Target: Transposon-transfer assisting protein from Bacillota (the sequence may be one domain of it): MRFTDDEWMLMMLYSPGTRTGLIAELQTMQKSLTGRDRNLRRWTASLLTKLAEMTDAEYGALDLYPDE

Starting nanobody, the first baseline, numbered sequentially along the chain: QVQLVESGGGSVQAGGSLRLSCAASGSTFIIQSAGWFRQAPGKEREGVAALRADGSSTYYANSVKGRFTVSLDNAKNTVYLQMNSLKPEDTALYYCAALIRVYDPILGSTKDLYWGQGTQVTVSA

This is the structural model for those sequences.
């Protein structure tokens, strides 16, 4: 699975450490976006598609765990 | 509109330290999150560190944990990366990125991801 730099930055910023958690965060952000937020709408939709197509194990290998 | 400008890169010997700065400037805006990417020659870009402006979370790549610290000065709209105990493998072009809500007096607000143009860090053995 290949991610763009914009997508990777969004994952770094919003991942709670799990694939399903990141999906929930992105769905919440998606609901807050307006038609004027064209880039974020596009990137969020692309990310949600890619996350739905990968397994939890594949996601875990990305090592996207936040520090506290 | 907003621009991000990195500074603080340079050459240093292994074991040394550098502090990168990323200043946001422009119209009325709020930084919501920010972070740093890097790209070494012949390698893919990788995330280095990131934070949310409200302080709720930070992220560090495993290769930099304990050595690098990301921070944000909201009063100066400047994101920092303090890099200690530098190694030759930290040599890369470092990019700042930030998720910023910009307020337009006609169109309202727009949230977008902004990138800087990069600053070079070179660590000699």
């Amino acid at each position: 699975m290949r991610f763009t730099d914009d997508e990777w930055m969004l994952m770094m910023l919003y991942s709670p450490g799990t694939r399903t958690g990141l999906i929930a965060e992105l769905q919440t952000m998606q609901k807050s976006l307006t038609g004027r937020d064209r880039n974020l709408r596009r990137w969020t939709a692309s990310l949600l598609t890619k996350l739905a197509e990968m397994t939890d194990a594949e996601y875990g290998a990305l090592d996207l765990y936040p520090d506290e | 509109q907003v621009q991000l400008v990195e500074s603080g890169g340079g050459s240093v010997q292994a074991g040394g330290s550098l502090r990168l700065s990323c200043a946001a400037s422009g119209s009325t805006f709020i930084i919501q999150s920010a972070g740093w990417f890097r790209q070494a020659p012949g390698k893919e870009r990788e995330g280095v560190a990131a934070l949310r402006a409200d302080g709720s979370s930070t992220y560090y790549a495993n290769s930099v944990k304990g050595r690098f610290t990301v921070s944000l000065d909201n009063a100066k709209n400047t994101v920092y990366l303090q890099m200690n105990s530098l190694k030759p493998e930290d040599t890369a072009l470092y990019y700042c990125a930030a998720l910023i809500r910009v307020y337009d007096p006609i169109l309202g607000s727009t949230k977008d991801l902004y990138w800087g143009q990069g600053t070079q860090v070179t660590v000699s053995a």

Every structure and outcome here is computed, not measured: these are in silico predictions of binding, taken from a model's own scoring of the interface.

## Gly35Asn

Residue 35 of the nanobody lies in CDR1. What happens when Gly35Asn swaps its lone hydrogen for a larger, polar amide side chain?

Prediction: the candidate underperforms the baseline in silico by a large margin, so the starting design stays the baseline. Gly35 makes only a marginal contact with the target's Met9, a helix residue. With Asn35 the model no longer settles on a confident placement, so there are no new contacts to read. A plausible reason is that a bigger, polar group is poorly suited to a spot beside greasy Met9.

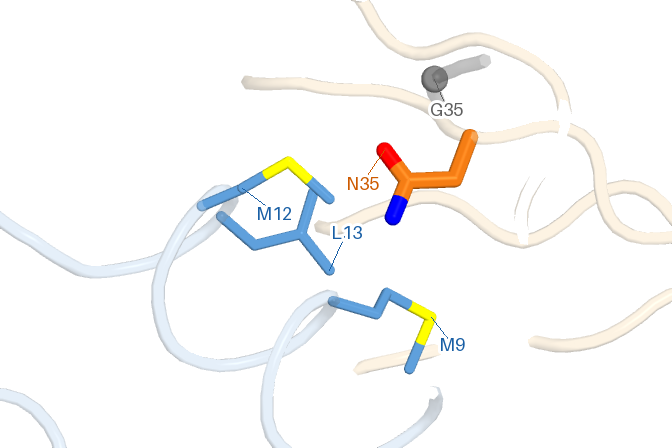
Close-up of Gly35Asn with target residues Met9, Met12 and Leu13; the old side chain is gray, the new one orange and the target blue. Only one of the repeated predictions is pictured each time, with dashes for its possible hydrogen bonds; a bond that most other predictions lack is treated as absent in the text.

## Lys111Ala

Position 111 is in CDR3. Lys111Ala removes a long, positively charged side chain and leaves a single methyl group. Does the interface miss the lysine?

Prediction: it does not; the candidate outperforms the baseline by a wide margin in silico and becomes the new baseline. Lys111 packs against the target's Leu40, and that contact goes. The hydrogen bond from the residue 111 backbone to target Asp37 remains, since it never depended on the side chain. Meanwhile the binder's Arg101 gains a salt bridge with Asp37. Perhaps the smaller alanine leaves Arg101 freer to pair with that acid.

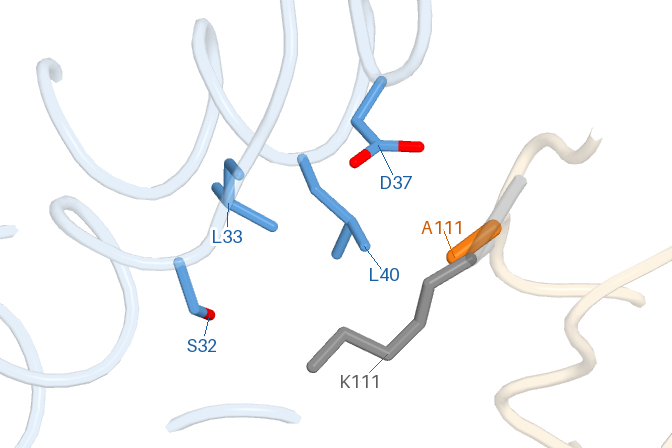
Close-up of Lys111Ala with target residues Ser32, Leu33, Asp37 and Leu40.

## Tyr59Phe

Tyr59 belongs to CDR2. Tyr59Phe keeps the aromatic ring and deletes only the hydroxyl. How much is that hydroxyl worth?

Prediction: next to nothing, as the candidate performs about level with the baseline, which is kept. Before and after, residue 59 packs against Met12 and Leu64 of the target. Both partners are nonpolar, so the ring probably supplies most of what matters here.

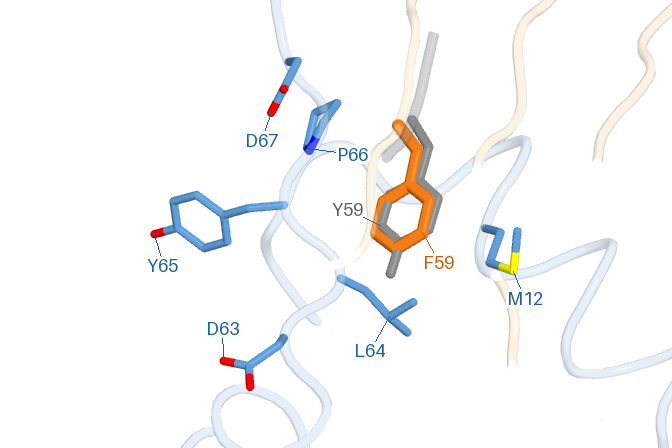
Close-up of Tyr59Phe with target residues Met12, Asp63, Leu64, Tyr65, Pro66 and Asp67.

## Ala50Phe/Asp112Tyr

Two mutations arrive together: Ala50Phe in CDR2 and Asp112Tyr in CDR3. Each puts a large aromatic ring where a small or charged side chain stood. Can the interface take both?

Prediction: the effect is strongly negative, and the baseline does not change. In the baseline, Ala50 nestles against the target's Met12 and Leu13, while Asp112 hydrogen-bonds to Asn39 and packs against it. The candidate has no reliably modelled placement, so neither new ring can be assigned a contact. Added bulk may be the problem, but the pair cannot show which mutation does the harm.

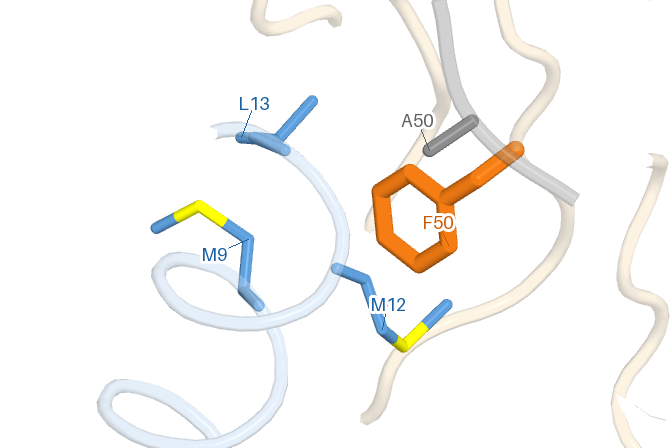
Close-up of Ala50Phe with target residues Met9, Met12 and Leu13.

## Ala97Gln/Leu113Asp

Both of these mutations fall in CDR3. Ala97Gln brings in a polar amide, and Leu113Asp trades a greasy side chain for a negative charge. What does the interface make of the added polarity?

Prediction: the candidate falls far short of the baseline in silico, and the baseline carries on. Ala97 packs on target Met9; Leu113 packs on Asp6, Met9 and Trp43, all on helices. The model loses confidence in the complex once both are replaced. Polar and charged groups are likely a poor match for Met9 and Trp43, and an aspartate would also sit near the like-charged Asp6. The two contributions remain unseparated.

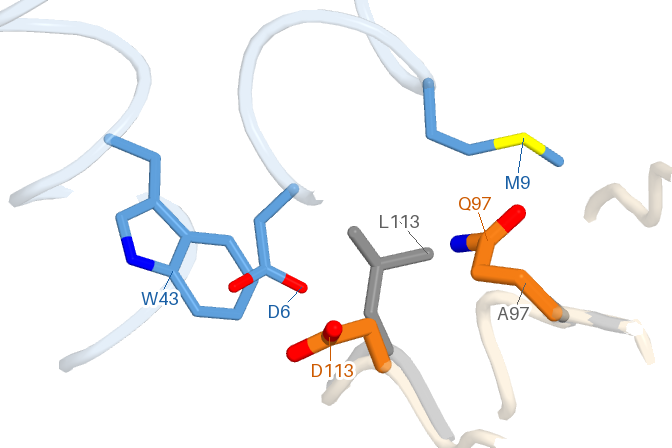
Close-up of Leu113Asp and Ala97Gln, laid onto the earlier design's pose, with target residues Asp6, Met9 and Trp43.

## Thr110Ser

Thr110, in CDR3, loses one methyl group in Thr110Ser but keeps its hydroxyl. Is this a meaningful change?

Prediction: hardly; the candidate and the baseline come out about equal, and the baseline is retained. Thr110 hydrogen-bonds to the target's Arg36, whereas Ser110 only packs against it. Elsewhere, the binder's Leu99 picks up packing on target Tyr14. That gain may offset the lost hydrogen bond.

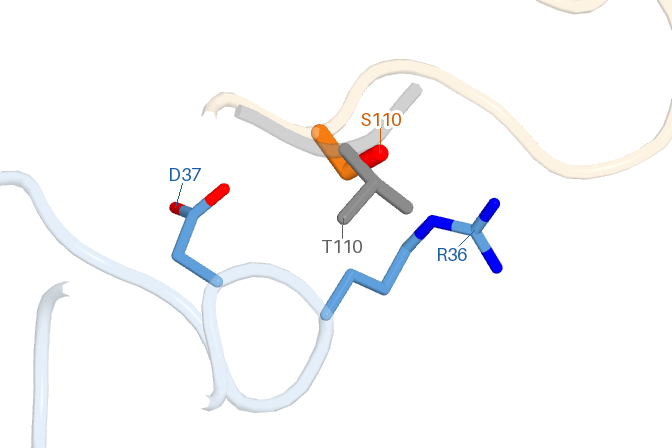
Close-up of Thr110Ser with target residues Arg36 and Asp37.

## Asp112Glu

Here Asp112 of CDR3 is mutated alone. Asp112Glu preserves the negative charge and lengthens the side chain by one carbon. Is charge all that counts?

Prediction: apparently not, since the candidate underperforms the baseline, which remains in place. Glu112 still hydrogen-bonds to target Asn39, but the packing that Asp112 had against the same residue is gone. The longer side chain probably fits less snugly.

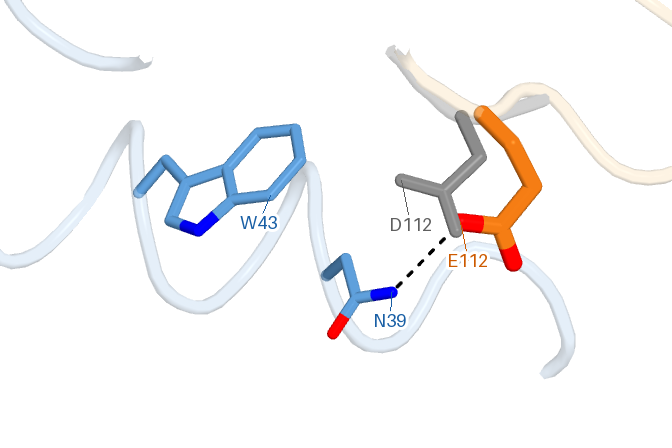
Close-up of Asp112Glu with target residues Asn39 and Trp43.

## Leu113Tyr

Leu113Tyr, in CDR3, replaces a medium-sized greasy side chain with a larger aromatic one carrying a hydroxyl. Does more surface mean a better interface?

Prediction: the effect is negative, and the baseline holds. Tyr113 keeps the leucine's packing on Asp6, Met9 and Trp43 and even adds Leu10, while the binder's Arg52 gains packing on Leu13. But two neighbors pay: Arg45 no longer packs on target Asp5, and Trp115 drops its hydrogen bond to Asp6. The extra bulk may be disturbing residues around it.

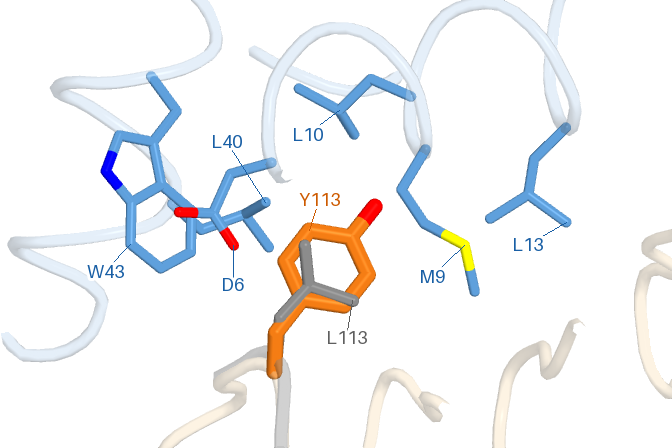
Close-up of Leu113Tyr with target residues Asp6, Met9, Leu10, Leu13, Leu40 and Trp43.

## Asp112Phe

Asp112Phe exchanges the small, charged side chain in CDR3 for a nonpolar ring. Could aromatic packing replace what the aspartate does?

Prediction: no, this candidate is far worse than the baseline in silico, and the baseline is unchanged. Phe112 loses both contacts with Asn39 and packs on target Ser32 instead. The whole pose shifts: Leu99 gains Tyr14, but Phe37 loses Trp8, Glu44 loses its salt bridge with Arg2, and Arg45 loses its packing on Asp5. A likely factor is that phenylalanine's side chain cannot hydrogen-bond to polar Asn39.

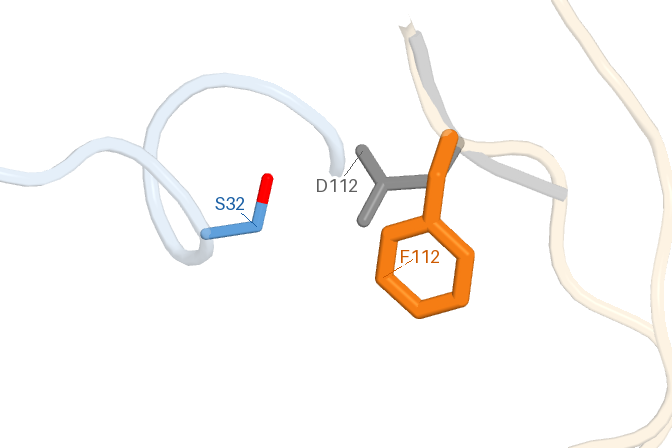
Close-up of Asp112Phe, with the old binder laid onto the new pose, and target residue Ser32.

## Gly55Tyr

Gly55 is in CDR2. Gly55Tyr adds a big aromatic side chain where there was none. Does it find something to hold?

Prediction: it does not, and the candidate is roughly on par with the baseline, which stays. Neither Gly55 nor Tyr55 has a steady contact with the target. The salt bridge between the binder's Glu44 and target Arg2 disappears, yet the outcome barely moves, which hints that this charged pair counts for little.

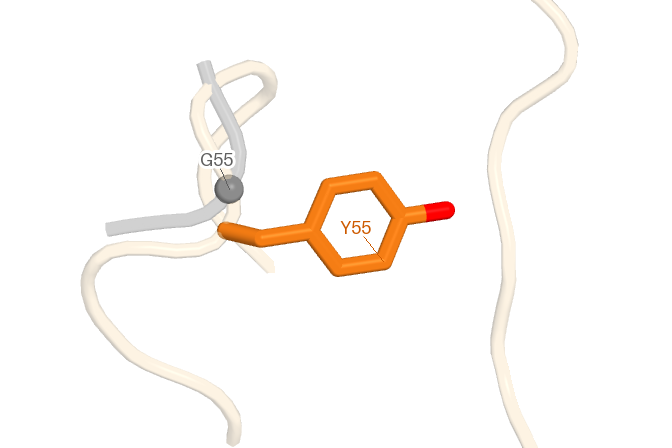
Close-up of Gly55Tyr; no target residue is close enough to be drawn.

## Gly108Thr/Ser109Gly

These adjacent CDR3 mutations nearly trade places: Gly108Thr adds a side chain, and Ser109Gly removes one. Does the loop hold its grip?

Prediction: the candidate does worse than the baseline, so the baseline persists. Thr108 packs on target Arg36, which Gly108 only grazed. Against that, three hydrogen bonds to Arg36 vanish: those from the backbones of Leu107 and residue 109, and the one from Thr110. One new packing contact probably cannot repay them. Which of the two mutations is responsible stays open.

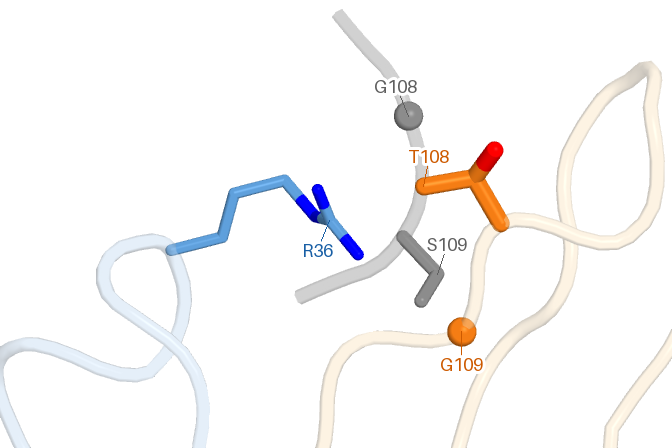
Close-up of Ser109Gly and Gly108Thr with target residue Arg36.

## Gly55Ala/Thr58Val

Two CDR2 mutations are combined: Gly55Ala adds a methyl group, and Thr58Val replaces a hydroxyl with a methyl. Do such small changes register?

Prediction: they do, and the effect is positive; the candidate outperforms the baseline and takes its place. The listed contacts do not explain why. Residue 55 still lacks a steady contact, and residue 58 keeps its backbone-to-backbone hydrogen bond with target Asp67. Nor can the gain be assigned to either mutation.

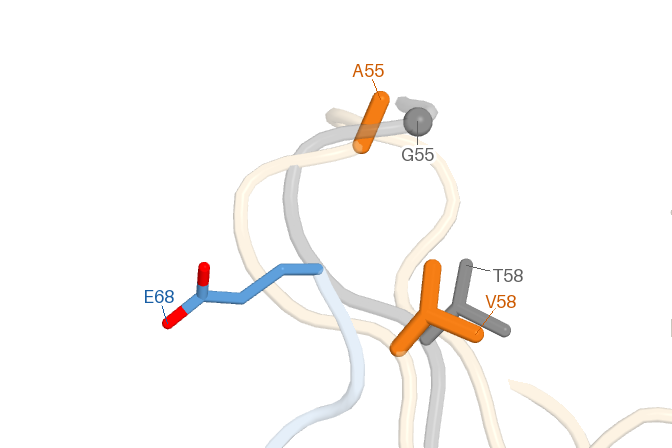
Close-up of Thr58Val and Gly55Ala with target residue Glu68.

## Ala111Gly/Asp112Ser

In CDR3, Ala111Gly strips away the last of the side chain at 111, and Asp112Ser gives up a negative charge for a small hydroxyl. Is a small polar group enough at 112?

Prediction: the pair underperforms heavily in silico, and the baseline survives. Gly111 retains the backbone hydrogen bond to Asp37, but Ser112 loses Asn39 and merely grazes Leu40. The pose shifts, with Tyr59 gaining Pro16 and Tyr65 while Phe37 loses Trp8. Losing the Asn39 contacts is a likely contributor, though the mutations are not tested apart.

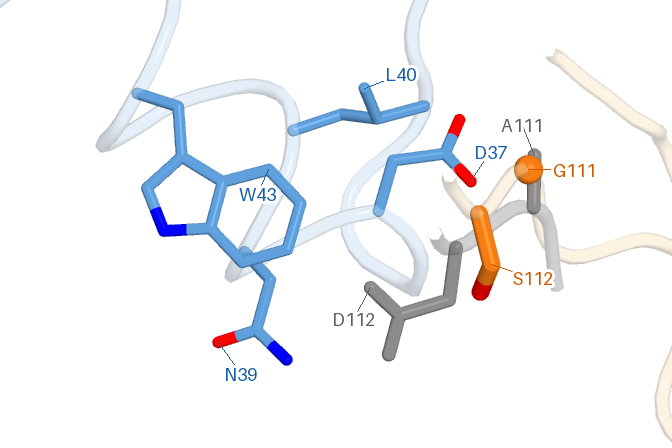
Close-up of Ala111Gly and Asp112Ser with target residues Asp37, Asn39, Leu40 and Trp43.

## Ser33Gly

Ser33Gly deletes a small polar side chain from CDR1. Is a contact lost, or an obstacle?

Prediction: the candidate outperforms the baseline and replaces it. Ser33 packs on target Leu13, and Gly33 scarcely reaches it. Ala50 also lets go of Leu13, but Leu99 now packs there and Trp115 packs on Met9. Removing a polar group beside nonpolar Leu13 may let greasier residues take over.

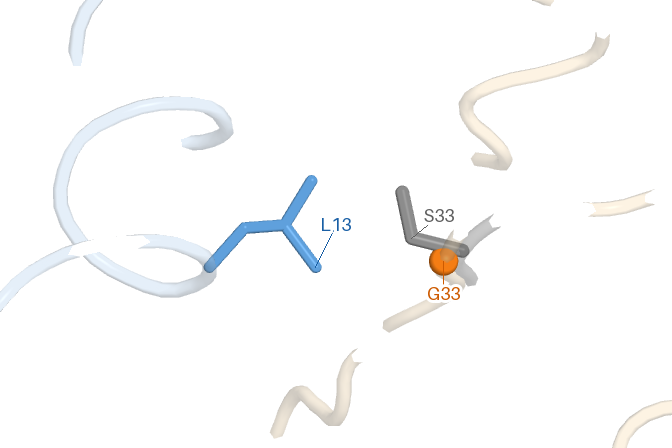
Close-up of Ser33Gly with target residue Leu13.

## Gly35Ile/Leu113Glu

Gly35Ile puts a bulky greasy side chain in CDR1, while Leu113Glu puts a negative charge in CDR3. Can one make up for the other?

Prediction: the combined effect is strongly negative, and the baseline stands. Ile35 does pack on Met9, Met12 and Leu13. However, Phe37 and Ala97 lose Met9, Asp112 loses its packing on Asn39, and Glu113 drops Leu10 and lies close to Asp6. Repulsion between those like charges probably hurts, but the share due to Ile35 is unknown.

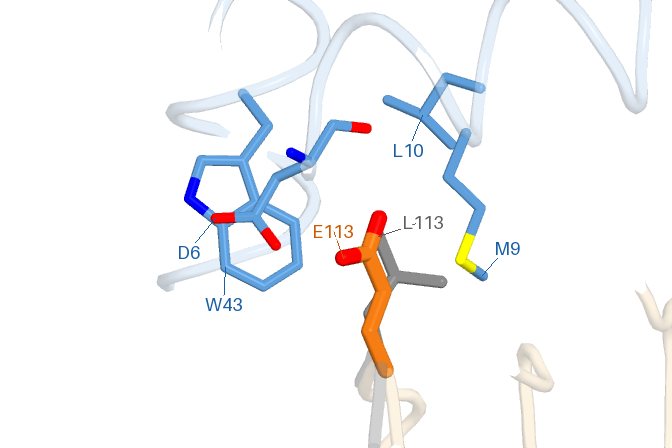
Close-up of Leu113Glu with target residues Asp6, Met9, Leu10 and Trp43.

## Leu51Phe

Leu51 is in CDR2. Leu51Phe turns one greasy side chain into a larger, aromatic one. Does the ring gain a foothold?

Prediction: no real difference; the candidate matches the baseline, which is kept. Both residues make only slight contact with target Leu13, so there is little for the mutation to alter.

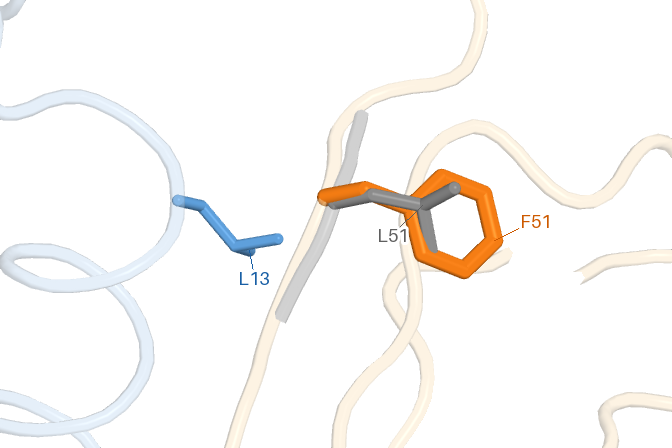
Close-up of Leu51Phe with target residue Leu13.

## What this target wants

The best design overall carries Ser33Gly, Gly55Ala, Thr58Val and Lys111Ala, and is predicted to be far better than the start: QVQLVESGGGSVQAGGSLRLSCAASGSTFIIQGAGWFRQAPGKEREGVAALRADASSVYYANSVKGRFTVSLDNAKNTVYLQMNSLKPEDTALYYCAALIRVYDPILGSTADLYWGQGTQVTVSA

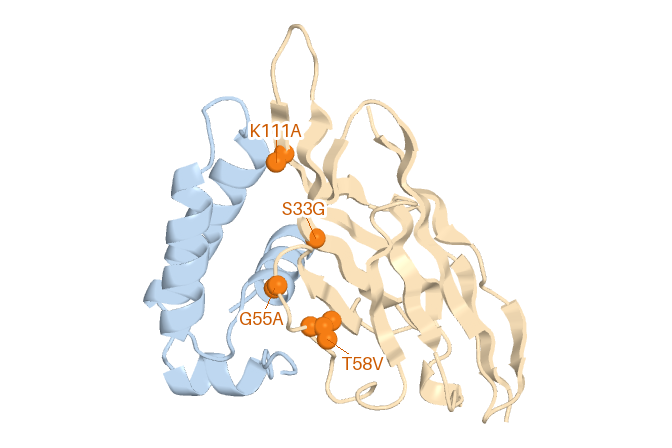
The whole final complex, target pale blue and binder pale orange, with the side chains that differ from the start as orange spheres.

The predictions favor a greasy core ringed by specific polar contacts. At the core, Phe37, Ala50, Tyr59, Ala97, Leu113 and Trp115 meet target residues such as Met9, Met12 and Trp43. Position 113 favors leucine: tyrosine is worse, and both acids appear only in poor pairs. Position 59 needs its ring, not its hydroxyl.

At the rim, Asp112 is the best choice tried for Asn39; glutamate costs something and phenylalanine much more. Position 111 favors alanine over lysine, with Arg101 pairing with Asp37. The CDR3 backbone around 107 to 109 should keep its hydrogen bonds to Arg36, while serine can stand in for Thr110.

In CDR1, glycine is favored at 33, and asparagine is strongly disfavored at 35. The computed results advise against negative charge near Asp6 and, more tentatively, against large rings at position 50. The benefit of Gly55Ala/Thr58Val is best treated as a property of the pair.